Our target is an HMA (heavy-metal-associated) domain-containing protein from Bifidobacteriaceae, and the sequence may be just one domain of it. The site we are looking at is a helix and the loops beside it.

The target: MNTATLKLDTLTCPSCMLKIEAAARNVPGVDQDTVHVSFANSKVTFRFDEDLTDAQTVAHAIEKVGYPVLSTRTAAQR

The starting binder, an antibody Fv: VH: EVQLQQSGPELVKPGASVKMSCKASGYDFKNFALHWNKQSHGKSLEWIGYIFPGYDITGYNHKFKGKATLTVDKSSSTAYMDVRTLTSEDSAVYYCGREDPIFLDYWGQGTTLTVSS VL: DVLMTQTPLSLPVSLGDQASISCRSSQTLLRRNRNNGFEWYLQKPGQSPKLLIYKVSNRFSGVPDRFSGSGSGTDFTLKISRVEAEDLGVYYCFQMTKNLNTFGGGTKLEIK

Predicted structure:
């Protein structure tokens, strides 16, 4: 599995963290227990199976629920 | 049905502290942030801050840091606001409100605080 | 800090009139072509505020279609196409930023 970090547009709504988590967790290939939203840093991190999905697919899922993704970064599995 | 039931009116002396409550029912308390707002007589609303029980995070309007403290008791689905070092400027109606991402969809009925010597 | 200025402070109307309420922010609320953190609330006499409009123009559940919101950047407007008695009260605009949420000063909609 690889790790992704998504930089979001500045989060202003604390309750939005659960919406963002759910959007990421619902993408097949995302390791649901690794999804972490940082409200302070406006970032989402997660591990994913690169055979099933990618960071851009998860970014699109998050944007679809109303949260712009400014950049994505992936790193090899640790 | 979602309800936010706030504690009754308070009459307190300057220099004291008060702790008011907002009891939530009808939803999963941990899944929504609660916001607190102040409305002084004849004036607009001022945002105080939020508490989000599921992530154990708080955020404060800088004007209320050190003045207000937000806590929760998850087992009773109750949020608390402690207002310290009271002055007549703290006399207001205080509202709690539930944040459903991105808006406050349910509000408590308000707690009236009167600070009088 | 972001300041929210509402005009007018008081808006006397007859029932059936169109009403228009303005809210201006001291800083742009436009972020990457979005104004996600702008809302309108109505507070009727003796009641807590209630949500009317979120994300500038979306009516909350149960809000009549005579209410419409518009605007972008620094200038926002709430319109009521035909005022009814249940619409009377104080209207507040509200903005959200990361560490500070701000209400406008309010606009009282009242009968002439």
């Amino acid at each position: 599995m690889n790790t992704a970090t998504l930089k979001l547009d500045t989060l202003t709504c604390p309750s939005c963290m659960l919406k963002i988590e759910a959007a990421a967790r619902n993408v097949p290939g995302v390791d649901q227990d690794t999804v972490h939203v940082s409200f302070a840093n406006s970032k989402v991190t997660f591990r994913f199976d690169e055979d099933l999905t990618d960071a851009q697919t998860v970014a699109h899922a998050i944007e679809k629920v109303g949260y712009p993704v400014l950049s994505t970064r992936t790193a090899a599995q640790r | 049905e979602v309800q936010l039931q706030q504690s009754g009116p308070e009459l307190v002396k300057p220099g004291a502290s008060v702790k008011m409550s907002c009891k939530a029912s009808g939803y999963d308390f941990k899944n929504f942030a609660l916001h607190w707002n102040k409305q002084s007589h004849g004036k607009s609303l001022e945002w105080i801050g939020y508490i989000f029980p599921g992530y154990d995070i708080t955020g404060y309007n800088h004007k209320f840091k050190g003045k207000a403290t937000l806590t929760v008791d998850k087992s009773s689905s109750t949020a608390y606001m402690d207002v310290r070092t009271l002055t007549s400027e703290d006399s207001a109606v205080y509202y709690c409100g539930r944040e459903d991402p991105i808006f406050l969809d349910y509000w408590g009925q308000g707690t009236t605080l009167t600070v009088s010597s | 800090d972001v300041l929210m200025t509402q005009t007018p402070l008081s808006l006397p109307v007859s029932l059936g009139d169109q009403a228009s309420i303005s809210c201006r922010s001291s800083q742009t609320l436009l972020r990457r072509n979005r104004n996600n953190g702008f809302e309108w609330y109505l507070q009727k006499p003796g009641q807590s505020p209630k949500l009317l409009i979120y994300k500038v123009s979306n009516r909350f559940s149960g809000v009549p279609d005579r209410f419409s919101g518009s605007g972008s950047g620094t200038d926002f407007t709430l319109k009521i196409s035909r005022v009814e008695a249940e619409d009377l009260g104080v209207y507040y605009c509200f903005q959200m930023t990361k560490n500070l949420n701000t209400f406008g000063g309010g606009t009282k909609l009242e009968i002439k």

Binder residues carry H: or L: for the heavy or light chain, and target residues have no prefix. Numbering is sequential along each chain. On the target, a loop from Asp9 to Cys13 leads into a helix bearing Pro14, Ser15, Met17, Leu18 and Glu21, with Phe39, Ala40, Pro68 and Leu70 nearby.

All structures and binding outcomes here are computed predictions, not measurements. Each round is compared with the reference, meaning the best design so far.

## Round 1

We begin with phenylalanine in place of H:Tyr50, tryptophan in place of H:Phe52 and asparagine in place of L:Arg31. Predicted affinity falls. In the reference, H:Tyr50 rests on Pro14 and Phe39, H:Phe52 covers Pro14, Ser15, Met17 and Leu18, and L:Arg31 forms a salt bridge with Asp9. The variant cannot be placed reliably on the target, and we cannot divide the blame.

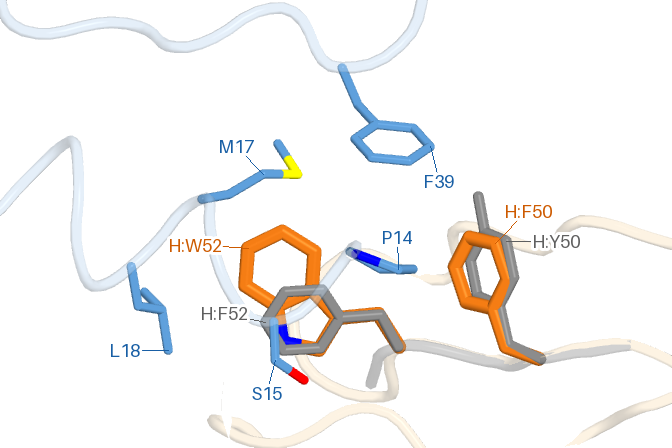
Tryptophan at H:52 and phenylalanine at H:50, overlaid on the reference pose near Pro14, Met17 and Phe39, with old side chains gray, new ones orange and target residues blue. Only one of the repeated predictions is pictured each time, with dashes for its possible hydrogen bonds; the description keeps to bonds found in a majority of the models.

## Round 2

With leucine in place of L:Thr97, predicted binding is reduced. The threonine only grazes Thr12, yet replacing it leaves the binding mode uncertain. Perhaps this spot in the third light-chain loop suits a small, polar side chain.

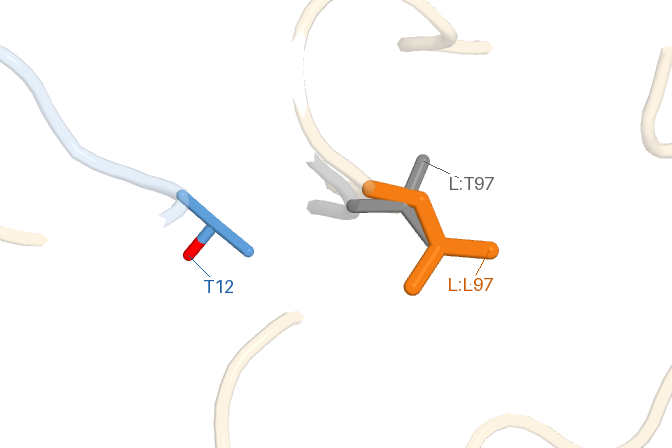
Leucine in place of L:Thr97, beside Thr12.

## Round 3

Isoleucine in place of H:Phe29 leaves predicted binding essentially unchanged. Neither side chain makes lasting contact with the target, and we keep the phenylalanine.

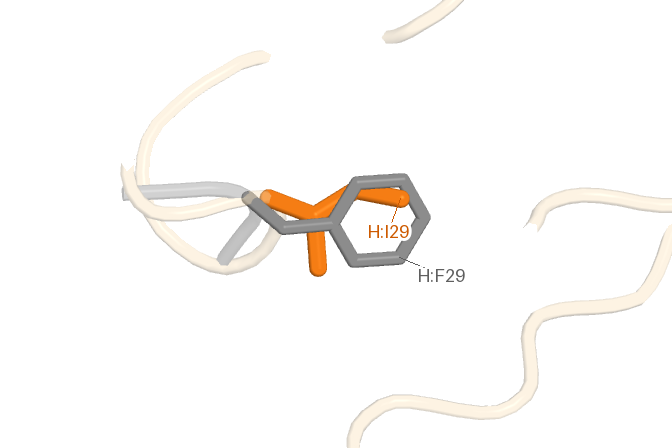
Isoleucine in place of H:Phe29, with no target residue close enough to show.

## Round 4

Now take phenylalanine in place of H:Tyr50 and asparagine in place of L:Arg31. Predicted affinity decreases, so this pair is costly even with H:Phe52 intact. One substitution removes a hydroxyl from the ring against Pro14 and Phe39, and the other removes the charge that pairs with Asp9. Either could matter, and there is no dependable structure to consult.

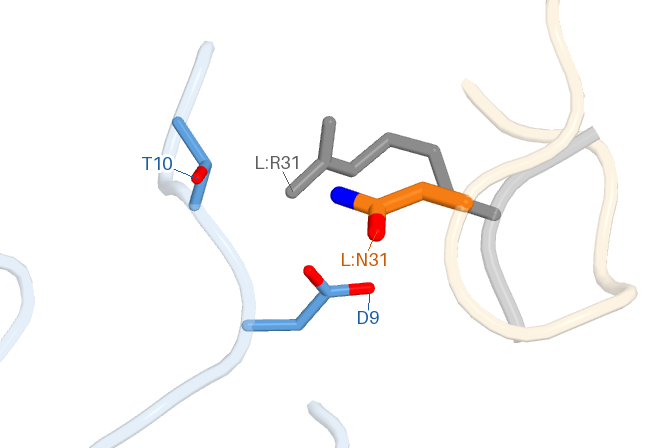
Asparagine in place of L:Arg31, overlaid on the reference pose near Asp9 and Thr10.

## Round 5

Here we have leucine in place of H:Phe52, glutamine in place of H:Ile57 and aspartate in place of H:Glu99. Predicted binding is reduced, and the new contacts are unclear. In the reference, H:Ile57 lies against Met17 and Phe39, while H:Glu99 hydrogen-bonds to the side chain and backbone of Ser15. A shorter acid may not reach, though losing the ring over the helix or adding polarity beside Met17 could also contribute.

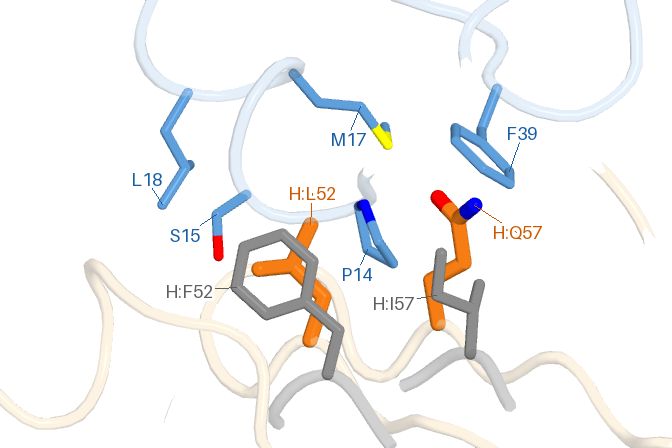
Leucine at H:52 and glutamine at H:57, with Pro14, Ser15, Met17, Leu18 and Phe39.

## Round 6

With arginine in place of L:Met96, predicted binding is about the same. Both side chains merely brush Thr12, and nearby L:Lys98 loses its packing against Ala40. The starting design remains the reference.

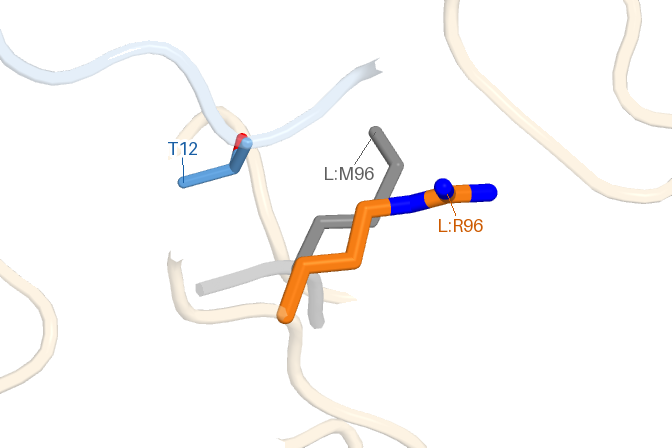
Arginine in place of L:Met96, beside Thr12.

## Round 7

Put tyrosine in place of H:Ile57, and predicted affinity falls. Isoleucine fits against Met17 and Phe39, whereas the tyrosine variant finds no convincing pose. The larger ring may crowd this hydrophobic patch.

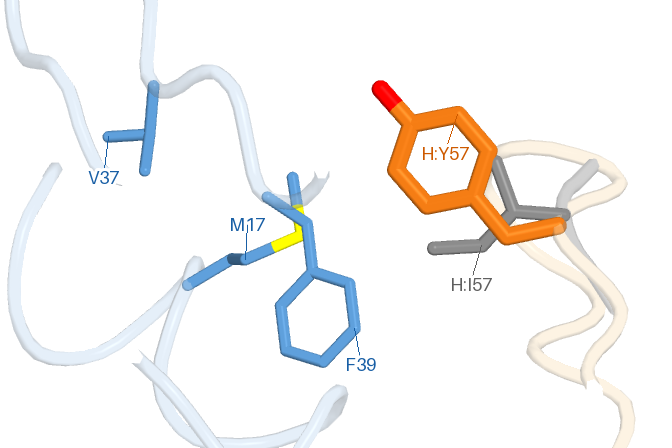
Tyrosine in place of H:Ile57, with Met17, Val37 and Phe39.

## Round 8

Next is tyrosine in place of L:Lys98, and predicted affinity decreases. The lysine lies along Thr10 and Ala40 and hydrogen-bonds to the Ala40 backbone. A rigid ring probably cannot follow the same path, although its actual position is uncertain.

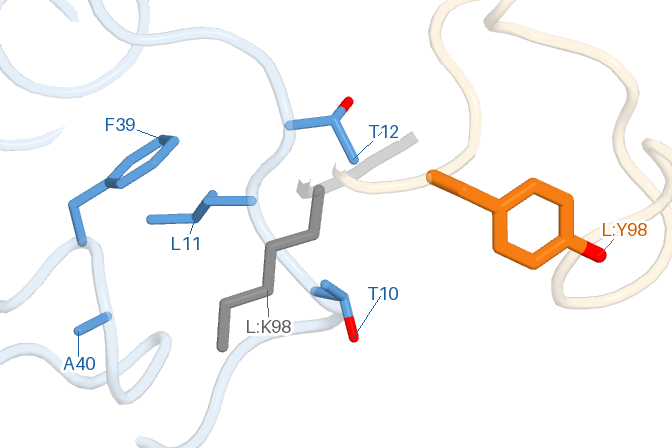
Tyrosine in place of L:Lys98, with Thr10, Leu11, Thr12, Phe39 and Ala40.

## Round 9

With asparagine in place of L:Arg31 and glycine in place of L:Arg32, predicted binding is reduced. Both arginines form salt bridges with Asp9, which neither replacement can do, and glycine may also loosen the loop. These are inferences, since the variant has no well-defined pose.

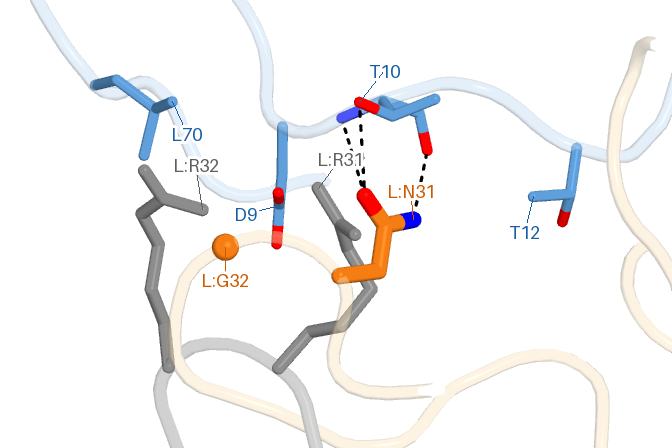
Asparagine at L:31 and glycine at L:32, with Asp9, Thr10, Thr12 and Leu70.

## Round 10

This round combines tyrosine in place of H:Gly54, proline in place of H:Ile102 and arginine in place of L:Met96. Predicted affinity rises, and all three enter the reference.

Where glycine makes no stable contact, tyrosine reaches Leu18, while H:Phe52 and H:Tyr55 give up their contact with it. L:Arg96 now sits against Thr12, the proline only skims Cys13, and H:Glu99 gains contact with Pro14. Covering a leucine with an aromatic ring is a plausible gain, but this round does not isolate it.

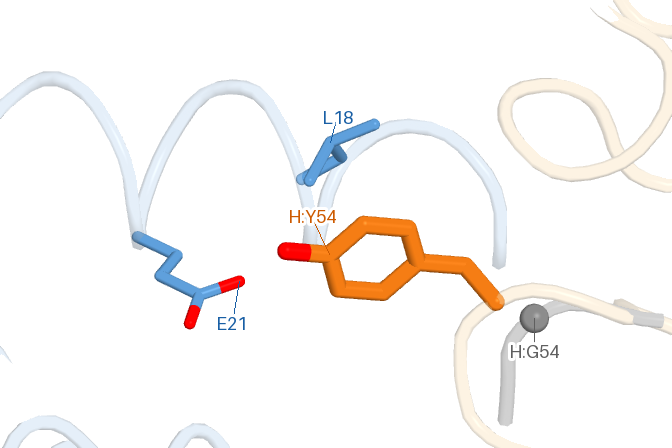
Tyrosine in place of H:Gly54, with Leu18 and Glu21.

## Round 11

We move to histidine in place of H:Tyr54, lysine in place of H:Pro102 and arginine in place of L:Lys98. Predicted affinity falls. Histidine still meets Leu18, and the new lysine reaches Tyr67. However, the arginine keeps Thr10 without the hydrogen bond to Ala40, and H:Pro101 comes away from Cys13 and Cys16. Those losses may outweigh the gains.

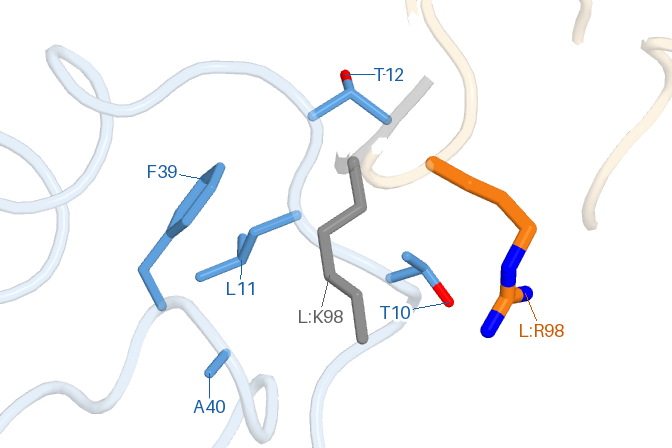
Arginine in place of L:Lys98, with Thr10, Leu11, Thr12, Phe39 and Ala40.

## Round 12

Consider leucine in place of H:Phe52, glutamate in place of L:Arg32 and phenylalanine in place of L:Thr97. Predicted binding is reduced. The leucine touches Leu18 instead of Pro14 and Ser15, and H:Tyr50 loses Phe39, suggesting a disturbed fit around the helix. The glutamate hydrogen-bonds to Thr10 but sits near the like charge of Asp9, and the new phenylalanine finds no consistent partner.

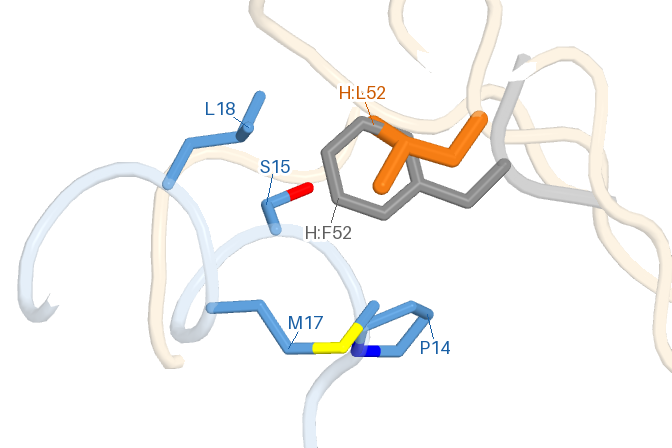
Leucine in place of H:Phe52, with Pro14, Ser15, Met17 and Leu18.

## Round 13

Now we have histidine in place of H:Phe32, glutamate in place of L:Arg32 and alanine in place of L:Asn33. Predicted affinity increases, and this becomes the reference.

The contacts do not explain why. H:32 still just brushes Ser15, L:33 stays clear of the target, and L:32 trades packing against Asp9 and Leu70 for glancing contact with Thr10 and Thr12. H:Glu99 even loses the hydrogen bond from its own backbone to Ser15. We do learn that L:32 need not be positively charged.

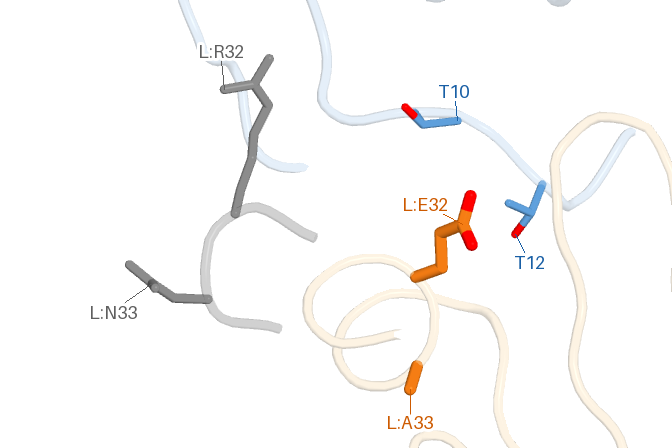
Glutamate at L:32 and alanine at L:33 near Thr10 and Thr12, with the earlier binder overlaid on the new pose.

## Round 14

Take methionine in place of H:Tyr50, tryptophan in place of H:Tyr54 and isoleucine in place of H:Glu99. Predicted affinity falls sharply, and no trustworthy pose emerges. Isoleucine cannot reproduce the glutamate's side-chain hydrogen bonds to Ser15. That is a likely cost, but the rings against Pro14 and Leu18 change too.

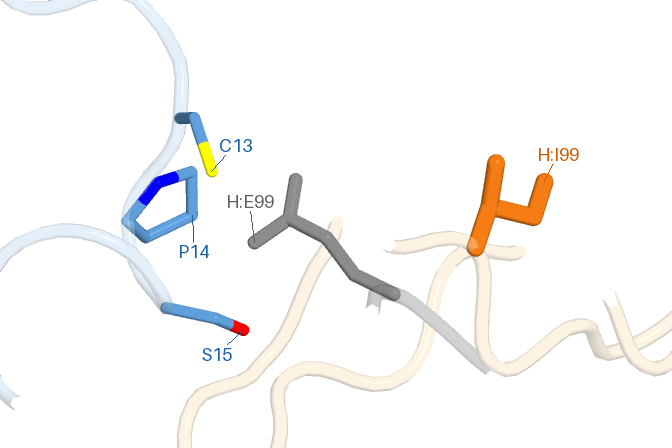
Isoleucine in place of H:Glu99, overlaid on the reference pose near Cys13, Pro14 and Ser15.

## Round 15

With arginine in place of H:Asn31, predicted binding is improved, and we carry it forward. Both residues lie against Leu18, but arginine's longer hydrocarbon stem may cover it better while leaving the charge in water. H:Phe52 also gains contact with Met17. Here the credit belongs to a single substitution.

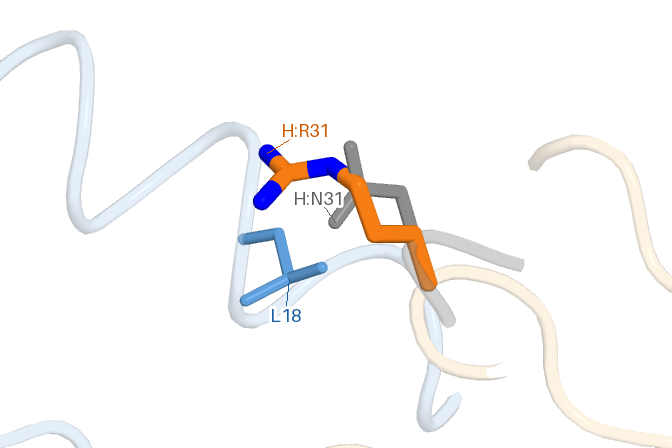
Arginine in place of H:Asn31, beside Leu18.

## Round 16

Put tryptophan in place of H:Phe52, this time alone, and predicted affinity decreases steeply. Phenylalanine nestles among Pro14, Ser15, Met17 and Leu18, while the variant cannot be positioned with confidence. The larger indole probably does not fit, and phenylalanine stays.

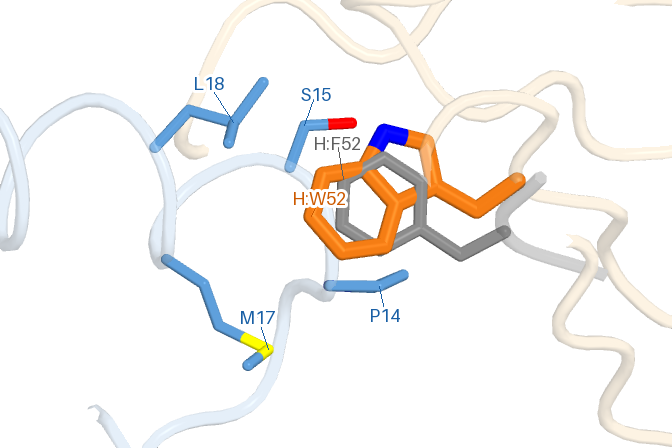
Tryptophan in place of H:Phe52, with Pro14, Ser15, Met17 and Leu18.

## Round 17

With leucine in place of both H:Ile57 and L:Phe38, predicted affinity rises, and both are kept. By now the isoleucine only grazes Met17, and leucine, branching one carbon farther out, settles against it. Neither residue at L:38 engages the target, though an indirect contribution remains possible.

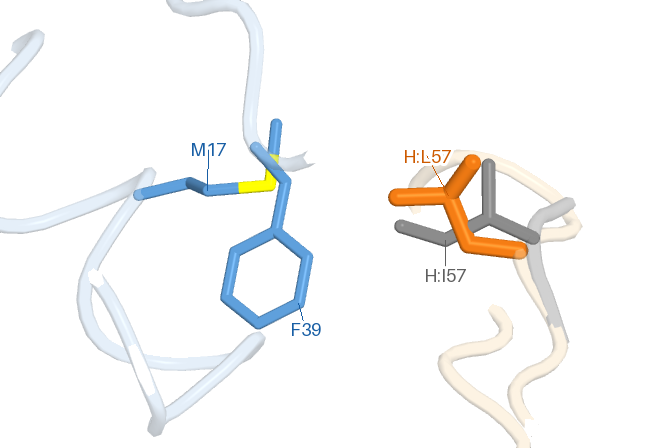
Leucine in place of H:Ile57, with Met17 and Phe39.

## What this target wants

The design from round 17 is the best overall, with predicted binding greatly improved over the start and a confidently modelled interface.

Its sequence: VH: EVQLQQSGPELVKPGASVKMSCKASGYDFKRHALHWNKQSHGKSLEWIGYIFPYYDLTGYNHKFKGKATLTVDKSSSTAYMDVRTLTSEDSAVYYCGREDPPFLDYWGQGTTLTVSS VL: DVLMTQTPLSLPVSLGDQASISCRSSQTLLREARNNGLEWYLQKPGQSPKLLIYKVSNRFSGVPDRFSGSGSGTDFTLKISRVEAEDLGVYYCFQRTKNLNTFGGGTKLEIK

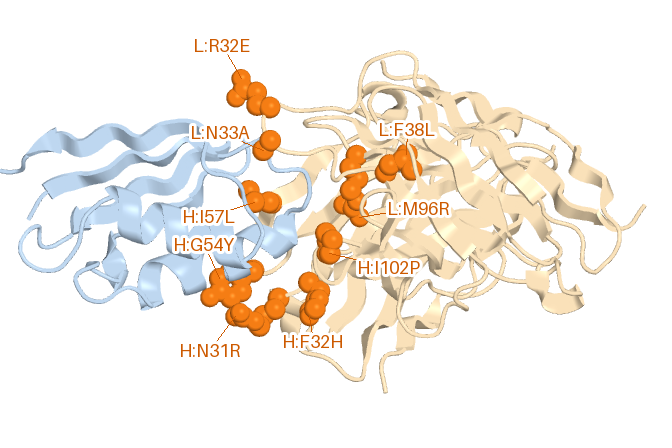
The whole final complex, with the target pale blue, the binder pale orange and side chains that differ from the start as orange spheres.

The predictions favor a closely fitted, largely hydrophobic cover for the helix. That means phenylalanine at H:52 in the middle, tyrosine at H:50 against Pro14 and Phe39, and leucine at H:57 against Met17. Leu18 takes the long arginine at H:31 and the ring of H:Tyr54, while H:Pro101 lies against both cysteines and Lys19. Hydrogen bonds complete the fit: H:Glu99 and the backbone of H:Ala33 hold Ser15, and H:Tyr55 holds Glu21.

On the light chain, the favored design has long, basic side chains along the loop before the helix: L:Arg31 at Asp9, L:Lys98 at Thr10, and L:Arg96 hydrogen-bonding to the Thr12 backbone. In the final model, L:Glu32 also meets Leu70, and the small L:Ala33 meets Asp9 and Pro68.

The predictions most clearly disfavor tryptophan at H:52, tyrosine at H:57 or L:98, and leucine at L:97. They also lean against leucine at H:52 and against replacing H:Tyr50, H:Glu99 or L:Arg31, although that evidence comes only from combined substitutions.